Q: The target is acetate kinase from Lactobacillaceae, possibly just one domain of it: MSKVLIVNAGSSLLKFKLFDMPKEDVLADGEIERLNMPGSIVKVKYGDGQVYKTVEDNIDYERSAAIMLNGLKDLEAV
The starting binder is an antibody Fv: VH: EVQLVQSGAEVKKPGSSVKVSCKASGYTFTYFRIHWVRQAPGQGLEWIGYIILDSGNTKYAQKFQGRVTLTSDKSTSTAYMELSSLRSEDTAVYYCARLPQVFSHETVWGQGTTVTVSS VL: DIQMTQSPSSLSASVGDRVTITCRASEHIENFLSWYQQKPGKVPKLLIYNAKKLEEGVPSRFSGSGSGTDFTLTISSLQPEDVATYYCQHYYDLAPTFGQGTRLEIK

Modelled complex:
């Protein structure tokens, strides 16, 4: 059993999904919008219906990766 | 609404062990992590470790490695903290708590359990 | 484990004063830091999360700043009800340690 993280990074948007393979269950589904702009938006769905949303100014790719990876680490501690 | 309810106060002798319970209600997330934190009289908050209720997975602070054991009973949604080889310095209020995570800022504290270690 | 160091350990200030309390992490923790207020005999109450975000219901005189290793909690105009001990805590990894605390009193 393995976990697969798919990351799609654009100029203003980063999206990610964490899958539980081979079943292809989605463990987390997130996006970070308005990168490098005032009012960047983090949205994550995880678990059985948990929803997280927050706003932070001027999220760049490095901070996006930190949010994603540290947040996913919290979920992987099962 | 998540609630954490702890067992009552304990008075213990040096060298013995104590086991504190923390019953959780109102959670639905399978990775629900319970942290244990203590506070000696007049002192600060000290993180002890955590347990994930449903899986029993644990992590301990280095200071407590080898003296603390965290366990859970999924059927009763109850976490347990056992601290062995008690010393007077272990006199403290022991809390179970939900603490902030990257994807969740929910905080919930149990009412605390006073453990007194005296001869 | 990441070490969190607060300063000062205690301070006295007058009602209306601007108060600052600092917290330093032993390694880079991004903005994954919270501040708590604890009054005697009470459980800690969350004030600030993600270094700068005010928890719902917390008075706007409280604010947080910083990222990386150096963080500050500010009370813009001290009120009598702000007498408490304040703690920082990180959640950068799975060992969320606390600062040693800062006791705040009114002169």
């Amino acid at each position: 059993m393995s976990k697969v993280l798919i990351v799609n990074a654009g100029s203003s948007l980063l999206k990610f999904k964490l899958f539980d393979m081979p079943k292809e269950d989605v463990l987390a589904d997130g996006e970070i919008e308005r990168l490098n702009m005032p009012g960047s938006i983090v949205k994550v769905k995880y678990g059985d219906g948990q929803v997280y949303k927050t706003v932070e100014d001027n999220i760049d790719y490095e901070r996006s990766a930190a949010i994603m990876l540290n947040g996913l680490k919290d979920l992987e501690a099962v | 609404e998540v609630q954490l309810v702890q067992s009552g106060a304990e008075v213990k002798k040096p060298g013995s062990s104590v086991k504190v319970s923390c019953k959780a209600s109102g959670y639905t997330f399978t990775y629900f992590r319970i942290h244990w934190v203590r506070q000696a009289p007049g002192q600060g908050l000290e993180w002890i470790g955590y347990i994930i209720l449903d899986s029993g997975n644990t992590k301990y602070a280095q200071k407590f490695q080898g003296r603390v054991t965290l366990t859970s009973d999924k059927s009763t949604s109850t976490a347990y903290m056992e601290l062995s080889s008690l010393r007077s310095e272990d006199t403290a209020v022991y809390y179970c708590a939900r603490l902030p995570q990257v994807f969740s800022h929910e905080t919930v504290w149990g009412q605390g359990t006073t453990v007194t270690v005296s001869s | 484990d990441i070490q969190m160091t607060q300063s000062p350990s205690s301070l006295s200030a007058s009602v209306g004063d601007r108060v600052t309390i600092t917290c330093r992490a032993s390694e880079h923790i991004e903005n994954f830091l919270s501040w708590y207020q604890q009054k005697p005999g009470k459980v800690p109450k969350l004030l600030i999360y993600n270094a700068k975000k005010l928890e719902e219901g917390v008075p706007s005189r409280f604010s947080g700043s910083g990222s990386g290793t150096d963080f500050t909690l500010t009370i813009s105009s001290l009120q009598p009800e702000d007498v408490a001990t304040y703690y920082c805590q990180h959640y950068y990894d799975l060992a969320p340690t606390f600062g040693q605390g800062t006791r705040l009193e009114i002169k």
Where do they meet?

A: Along the target's helix from E62 to L75 and the neighboring strands bearing V44, Y46 and Y52. CDR-H3 reaches between helix and strands, with the other loops alongside. Numbering is sequential in each chain, and binder residues are marked VH or VL. All structures, and all judgments of whether binding rises, falls or holds, are computed rather than measured.

Q: The first round is VH R33G. This CDR-H1 arginine hydrogen-bonds to the backbone of target D74. Which binds more tightly, the variant or the starting design?

A: The starting design is predicted to, by far. The variant has no reliable pose, perhaps because glycine cannot reach that backbone.

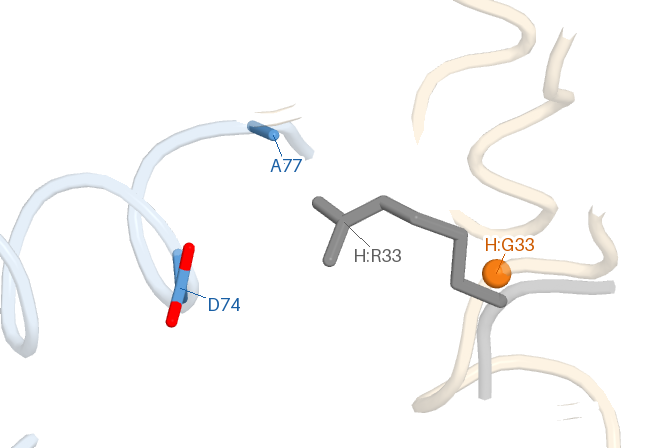
VH R33G overlaid on the earlier pose near D74 and A77, with the old side chain gray, the new one orange and target residues blue. These views use one predicted model apiece and draw its polar contacts as dashes; a bond that most other predictions lack is treated as absent in the text.

Q: VH F103, in CDR-H3, nestles among target V44, Y46, Y52, G71 and L72, and makes a backbone hydrogen bond to Y46. Does VH F103M hurt binding?

A: Yes, severely in the prediction, and the binding mode becomes uncertain. Methionine is hydrophobic, but this pocket probably needs the breadth and rigidity of a ring.

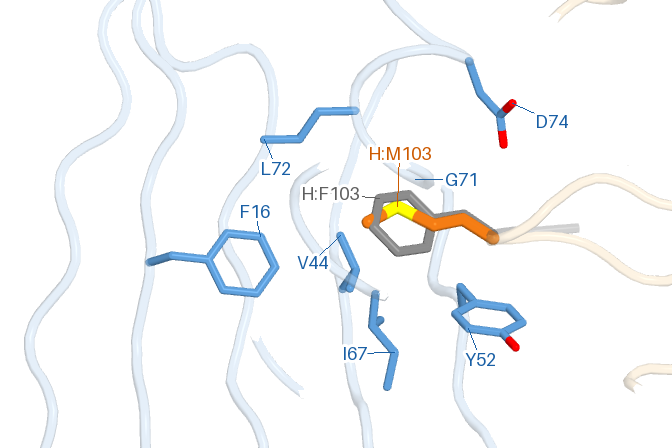
VH F103M among target F16, V44, Y52 and L72.

Q: VL L94, in CDR-L3, rests against target K73. How would binding shift with VL L94F?

A: It would likely weaken. The ring still meets K73, and VH N57 gains contact with target E76, so the contacts don't explain the loss.

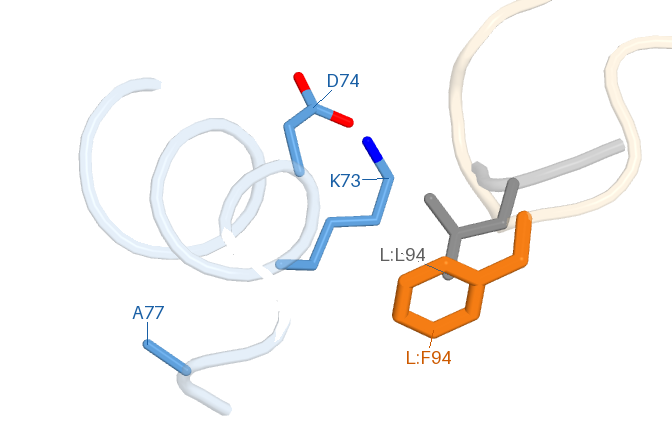
VL L94F beside target K73, D74 and A77.

Q: Can you tell whether VH F103N, replacing the ring among target V44, Y46 and L72, damages the interface?

A: Yes, binding likely suffers badly, with no dependable pose. A short amide presumably underfills the pocket and puts polar atoms against nonpolar walls.

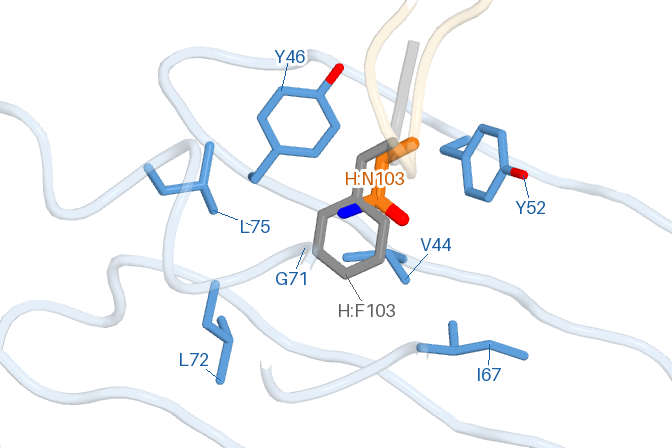
VH F103N overlaid on the earlier pose, with target V44, Y46, Y52 and L72.

Q: VH V102 lies against target N70 and G71, with backbone hydrogen bonds to Y52 and D74. Is the binder improved by VH V102D?

A: It appears not; predicted binding is far worse, and the variant cannot be placed with confidence. A carboxylate here would probably be shielded from water and repelled by D74.

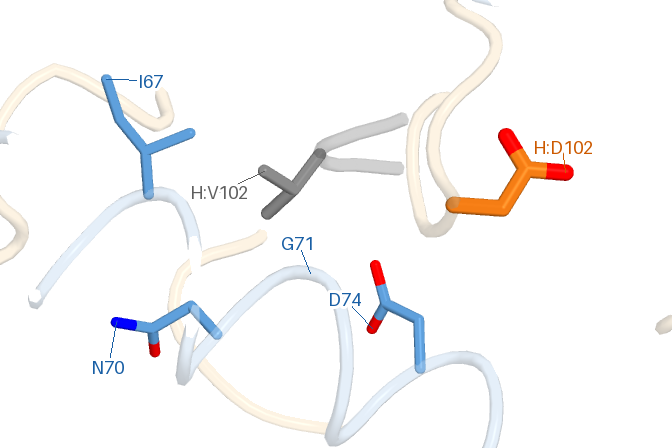
VH V102D overlaid on the earlier pose, with target I67, N70, G71 and D74.

Q: VH F103R puts arginine where the ring meets target V44, Y52 and L72. Which binds more tightly, this variant or the working design?

A: The working design, by a wide predicted margin. No convincing complex emerges. Arginine is large, but burying its charge is likely costly.

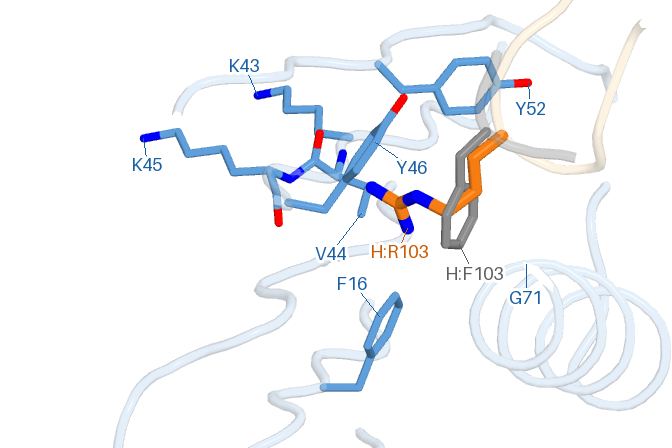
VH F103R overlaid on the earlier pose, with target F16, V44, Y46 and Y52.

Q: VL F32, in CDR-L1, leans on target N70. Does VL F32G hurt binding?

A: Yes, a large loss is predicted, with no trustworthy pose. Glycine probably leaves a gap against the helix and may loosen the loop.

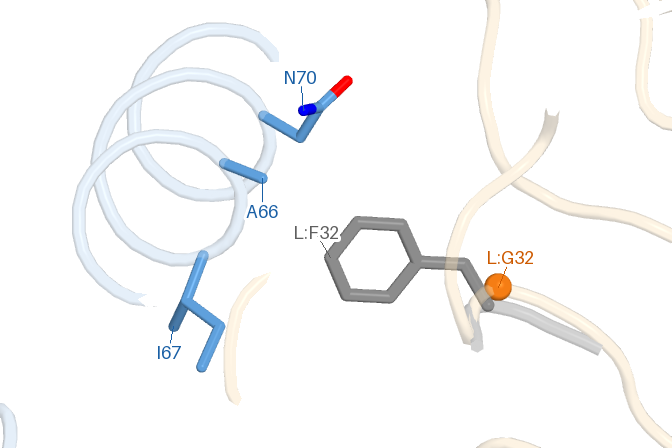
VL F32G overlaid on the earlier pose, with target A66, I67 and N70.

Q: VL N31 only grazes target E56 and R63. How would binding shift with VL N31Y?

A: It would probably not shift. Tyrosine packs against both, and VL F32 reaches R63, but VL E30 sits near the like-charged target E62. Gains and costs may cancel.

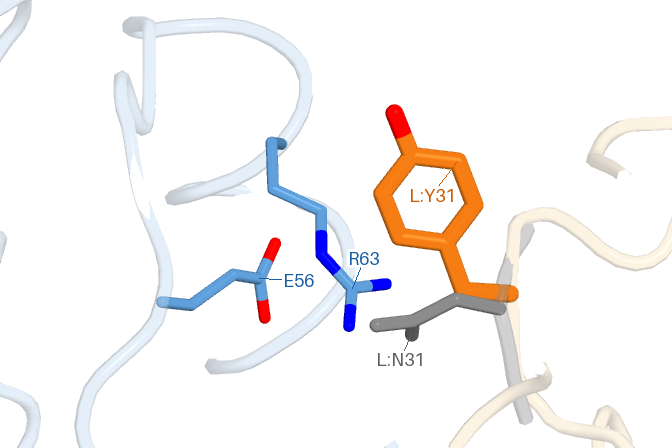
VL N31Y beside target E56 and R63.

Q: Can you tell whether VH R33D, replacing the arginine bonded to target D74's backbone, damages the interface?

A: Yes, binding likely suffers greatly, and the pose is unresolved. Like glycine, aspartate cannot donate that hydrogen bond, and its charge may also clash with this acidic end of the helix.

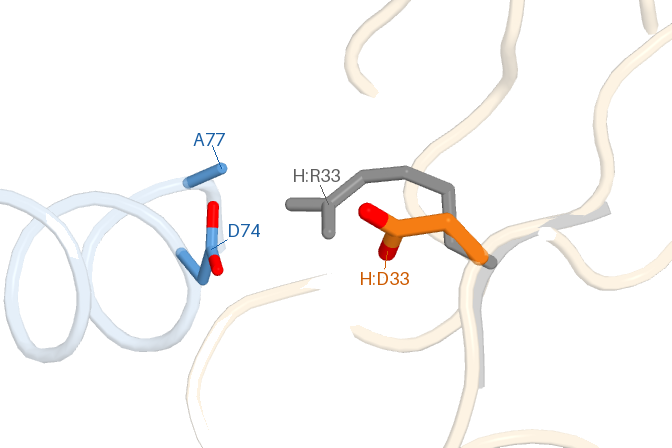
VH R33D overlaid on the earlier pose, with target D74 and A77.

Q: Is the binder improved by VL F32A, which trims the ring touching target N70 to a methyl?

A: It appears not; predicted binding falls steeply, with no settled pose. Alanine is less flexible than glycine, so the missing bulk is the likelier cause of both losses.

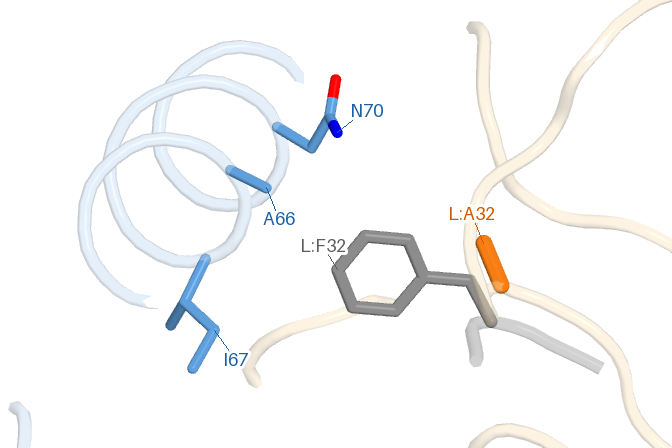
VL F32A beside target A66, I67 and N70.

Q: VH F103Y adds a hydroxyl to the ring between target V44, Y52 and L72. Does the variant or the working design bind more tightly?

A: The working design is predicted to. Tyrosine stays in the pocket and hydrogen-bonds to the backbones of target I67 and M68, but loses contact with L72. Those bonds may not repay the cost of burying a hydroxyl. Still, it fares better than the nonaromatic replacements.

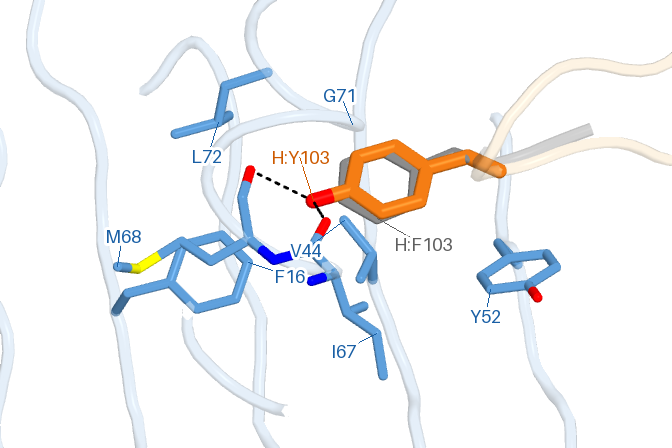
VH F103Y among target F16, I67, M68 and L72.

Q: VH S104, in CDR-H3, just brushes target Y46 and Y52. Does VH S104N hurt binding?

A: No, it is predicted to help, and it joins the working design. Asparagine only skims the same residues and target Q50, so the contacts offer no clear reason.

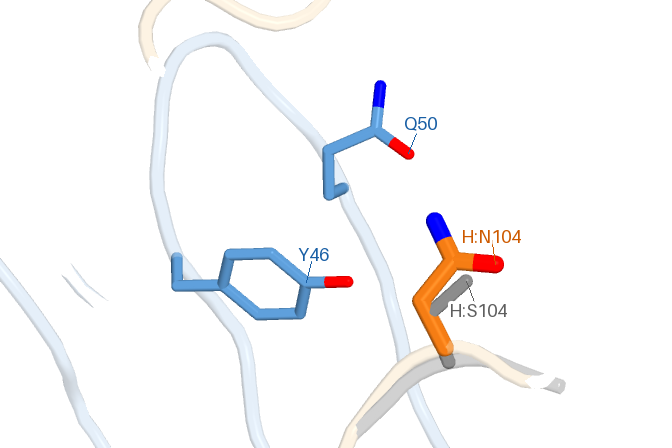
VH S104N beside target Y46 and Q50.

Q: VL Y92, in CDR-L3, sits against target N70. How would binding shift with VL Y92P?

A: It would likely weaken. Proline hardly reaches N70, although VH Q101 gains a hydrogen bond to target D74's backbone. Losing the aromatic ring probably removes support along the helix.

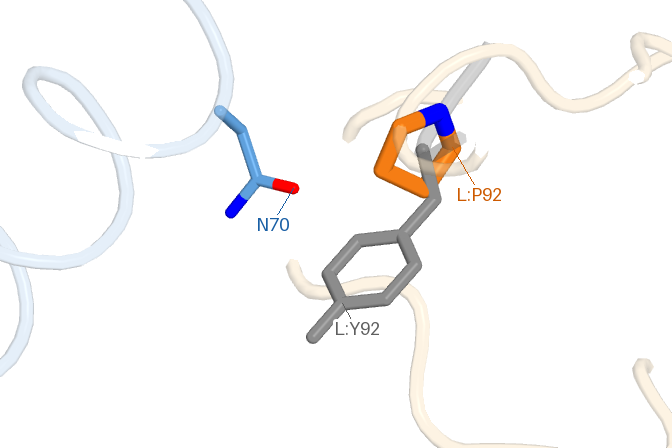
VL Y92P beside target N70.

Q: In the working design, VL E30 forms a salt bridge with target R63 and touches A66. Can you tell whether VL E30L damages the interface?

A: It likely benefits binding, and it is carried forward with VH S104N. Leucine lies against target E62. VH V102 and VH F103 gain contact with I67, and VL F32 with A66, while VL Y92 stops packing against N70. Removing a negative charge near E62 may be worth more than an exposed salt bridge.

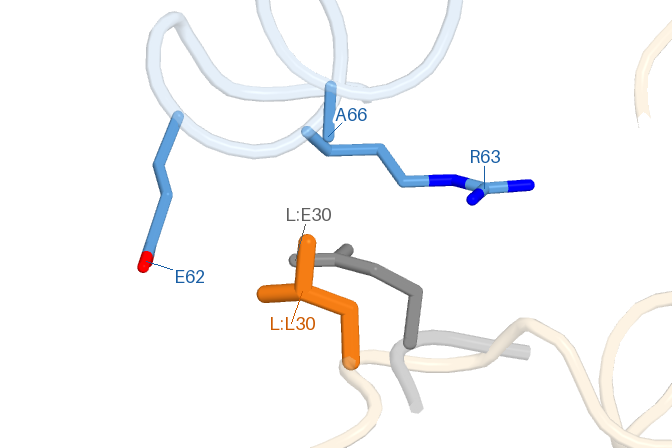
VL E30L beside target E62, R63 and A66.

Q: Is the binder improved by VL L30F, enlarging the leucine that touches target E62?

A: It appears not; predicted binding is about level, so leucine stays. The ring spans E62, R63 and A66, and VH R33 gains a salt bridge with target E76. Being uncharged seems to matter more here than size.

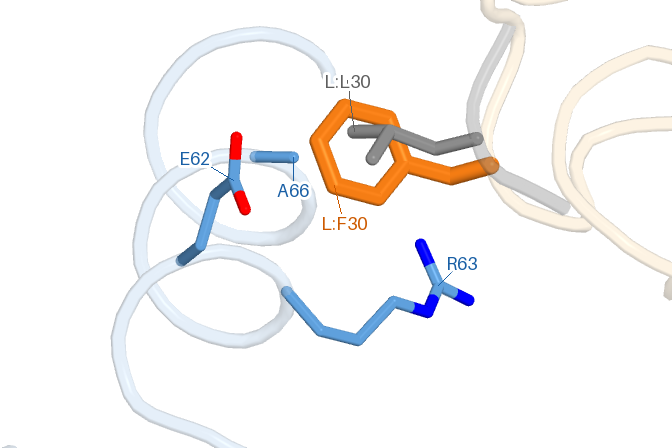
VL L30F beside target E62, R63 and A66.

Q: VL Y92 now makes a backbone hydrogen bond to target N70. Which binds more tightly, the VL Y92L variant or the working design?

A: The working design is expected to, by a long way. Leucine scarcely meets N70. VL L30 loses contact with target E62 and VL F32 with I67, though VH R33 pairs with E76. As with proline, the ring seems to be missed, perhaps as a brace for neighboring CDR-L1.

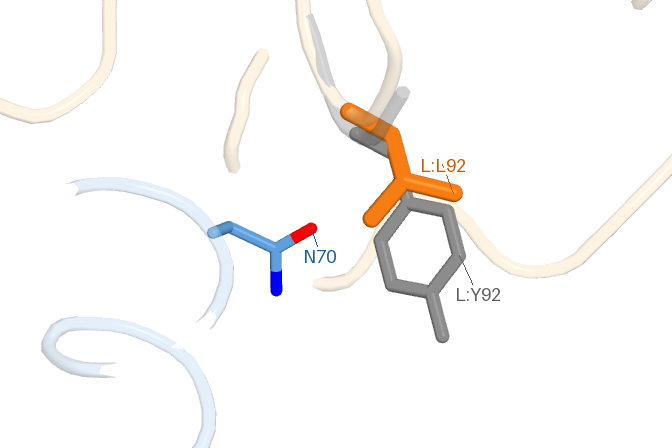
VL Y92L beside target N70.

Q: VH F103 now touches target V44, Y46, Y52, I67, G71, L72 and L75. Does VH F103W hurt binding?

A: No, it is predicted to help, and it is kept. Tryptophan retains the backbone bond to Y46, extends to target F16, A28 and M68, and hydrogen-bonds to I67's backbone. Elsewhere, VH R33 gains a salt bridge with target E76, while VH T28 loses a hydrogen bond to Q50. The indole probably fills the pocket more fully, offering a hydrogen bond as tyrosine does but with more nonpolar surface.

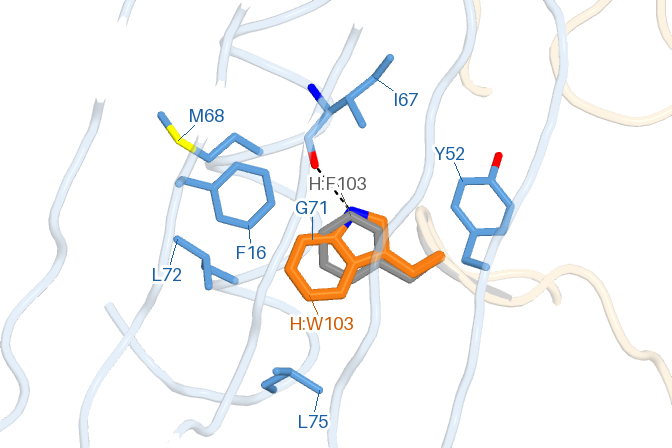
VH F103W among target F16, Y52, I67, M68 and L72.

Q: Which design is best overall?

A: The one combining VH S104N, VL E30L and VH F103W. It has a confidently modelled interface and is predicted to bind far better than the start.
Its sequence is: VH: EVQLVQSGAEVKKPGSSVKVSCKASGYTFTYFRIHWVRQAPGQGLEWIGYIILDSGNTKYAQKFQGRVTLTSDKSTSTAYMELSSLRSEDTAVYYCARLPQVWNHETVWGQGTTVTVSS VL: DIQMTQSPSSLSASVGDRVTITCRASEHILNFLSWYQQKPGKVPKLLIYNAKKLEEGVPSRFSGSGSGTDFTLTISSLQPEDVATYYCQHYYDLAPTFGQGTRLEIK

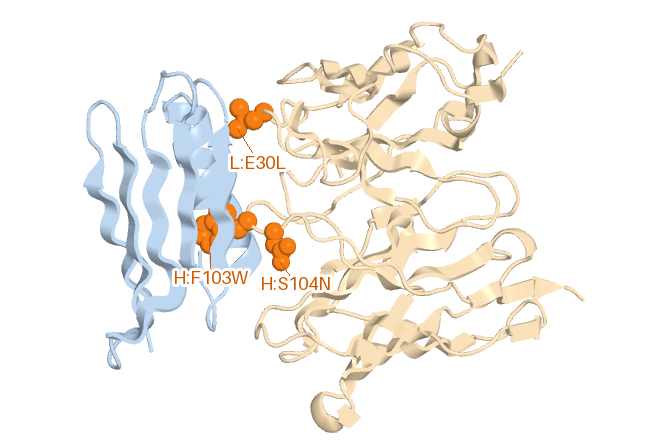
The final complex, with the target pale blue, the binder pale orange and side chains that differ from the start as orange spheres.

Q: What does this target want from a binder?

A: The predictions favor a large, mostly nonpolar aromatic at VH 103, ideally tryptophan, in the pocket between helix and strands. Tyrosine does worse than phenylalanine, and methionine, asparagine and arginine far worse. Beside it, they favor valine over aspartate at VH 102 and asparagine over serine at VH 104.

Along the helix, they favor arginine at VH 33, facing target D74 and E76, and aromatic rings at VL 32 and VL 92. VL 30 is best uncharged, with leucine or phenylalanine. VL 31 accepts asparagine or tyrosine, and VL 94 prefers leucine to phenylalanine. The changes to avoid are shrinking the aromatic anchors, burying a charge, and placing acidic side chains near target E62 or D74.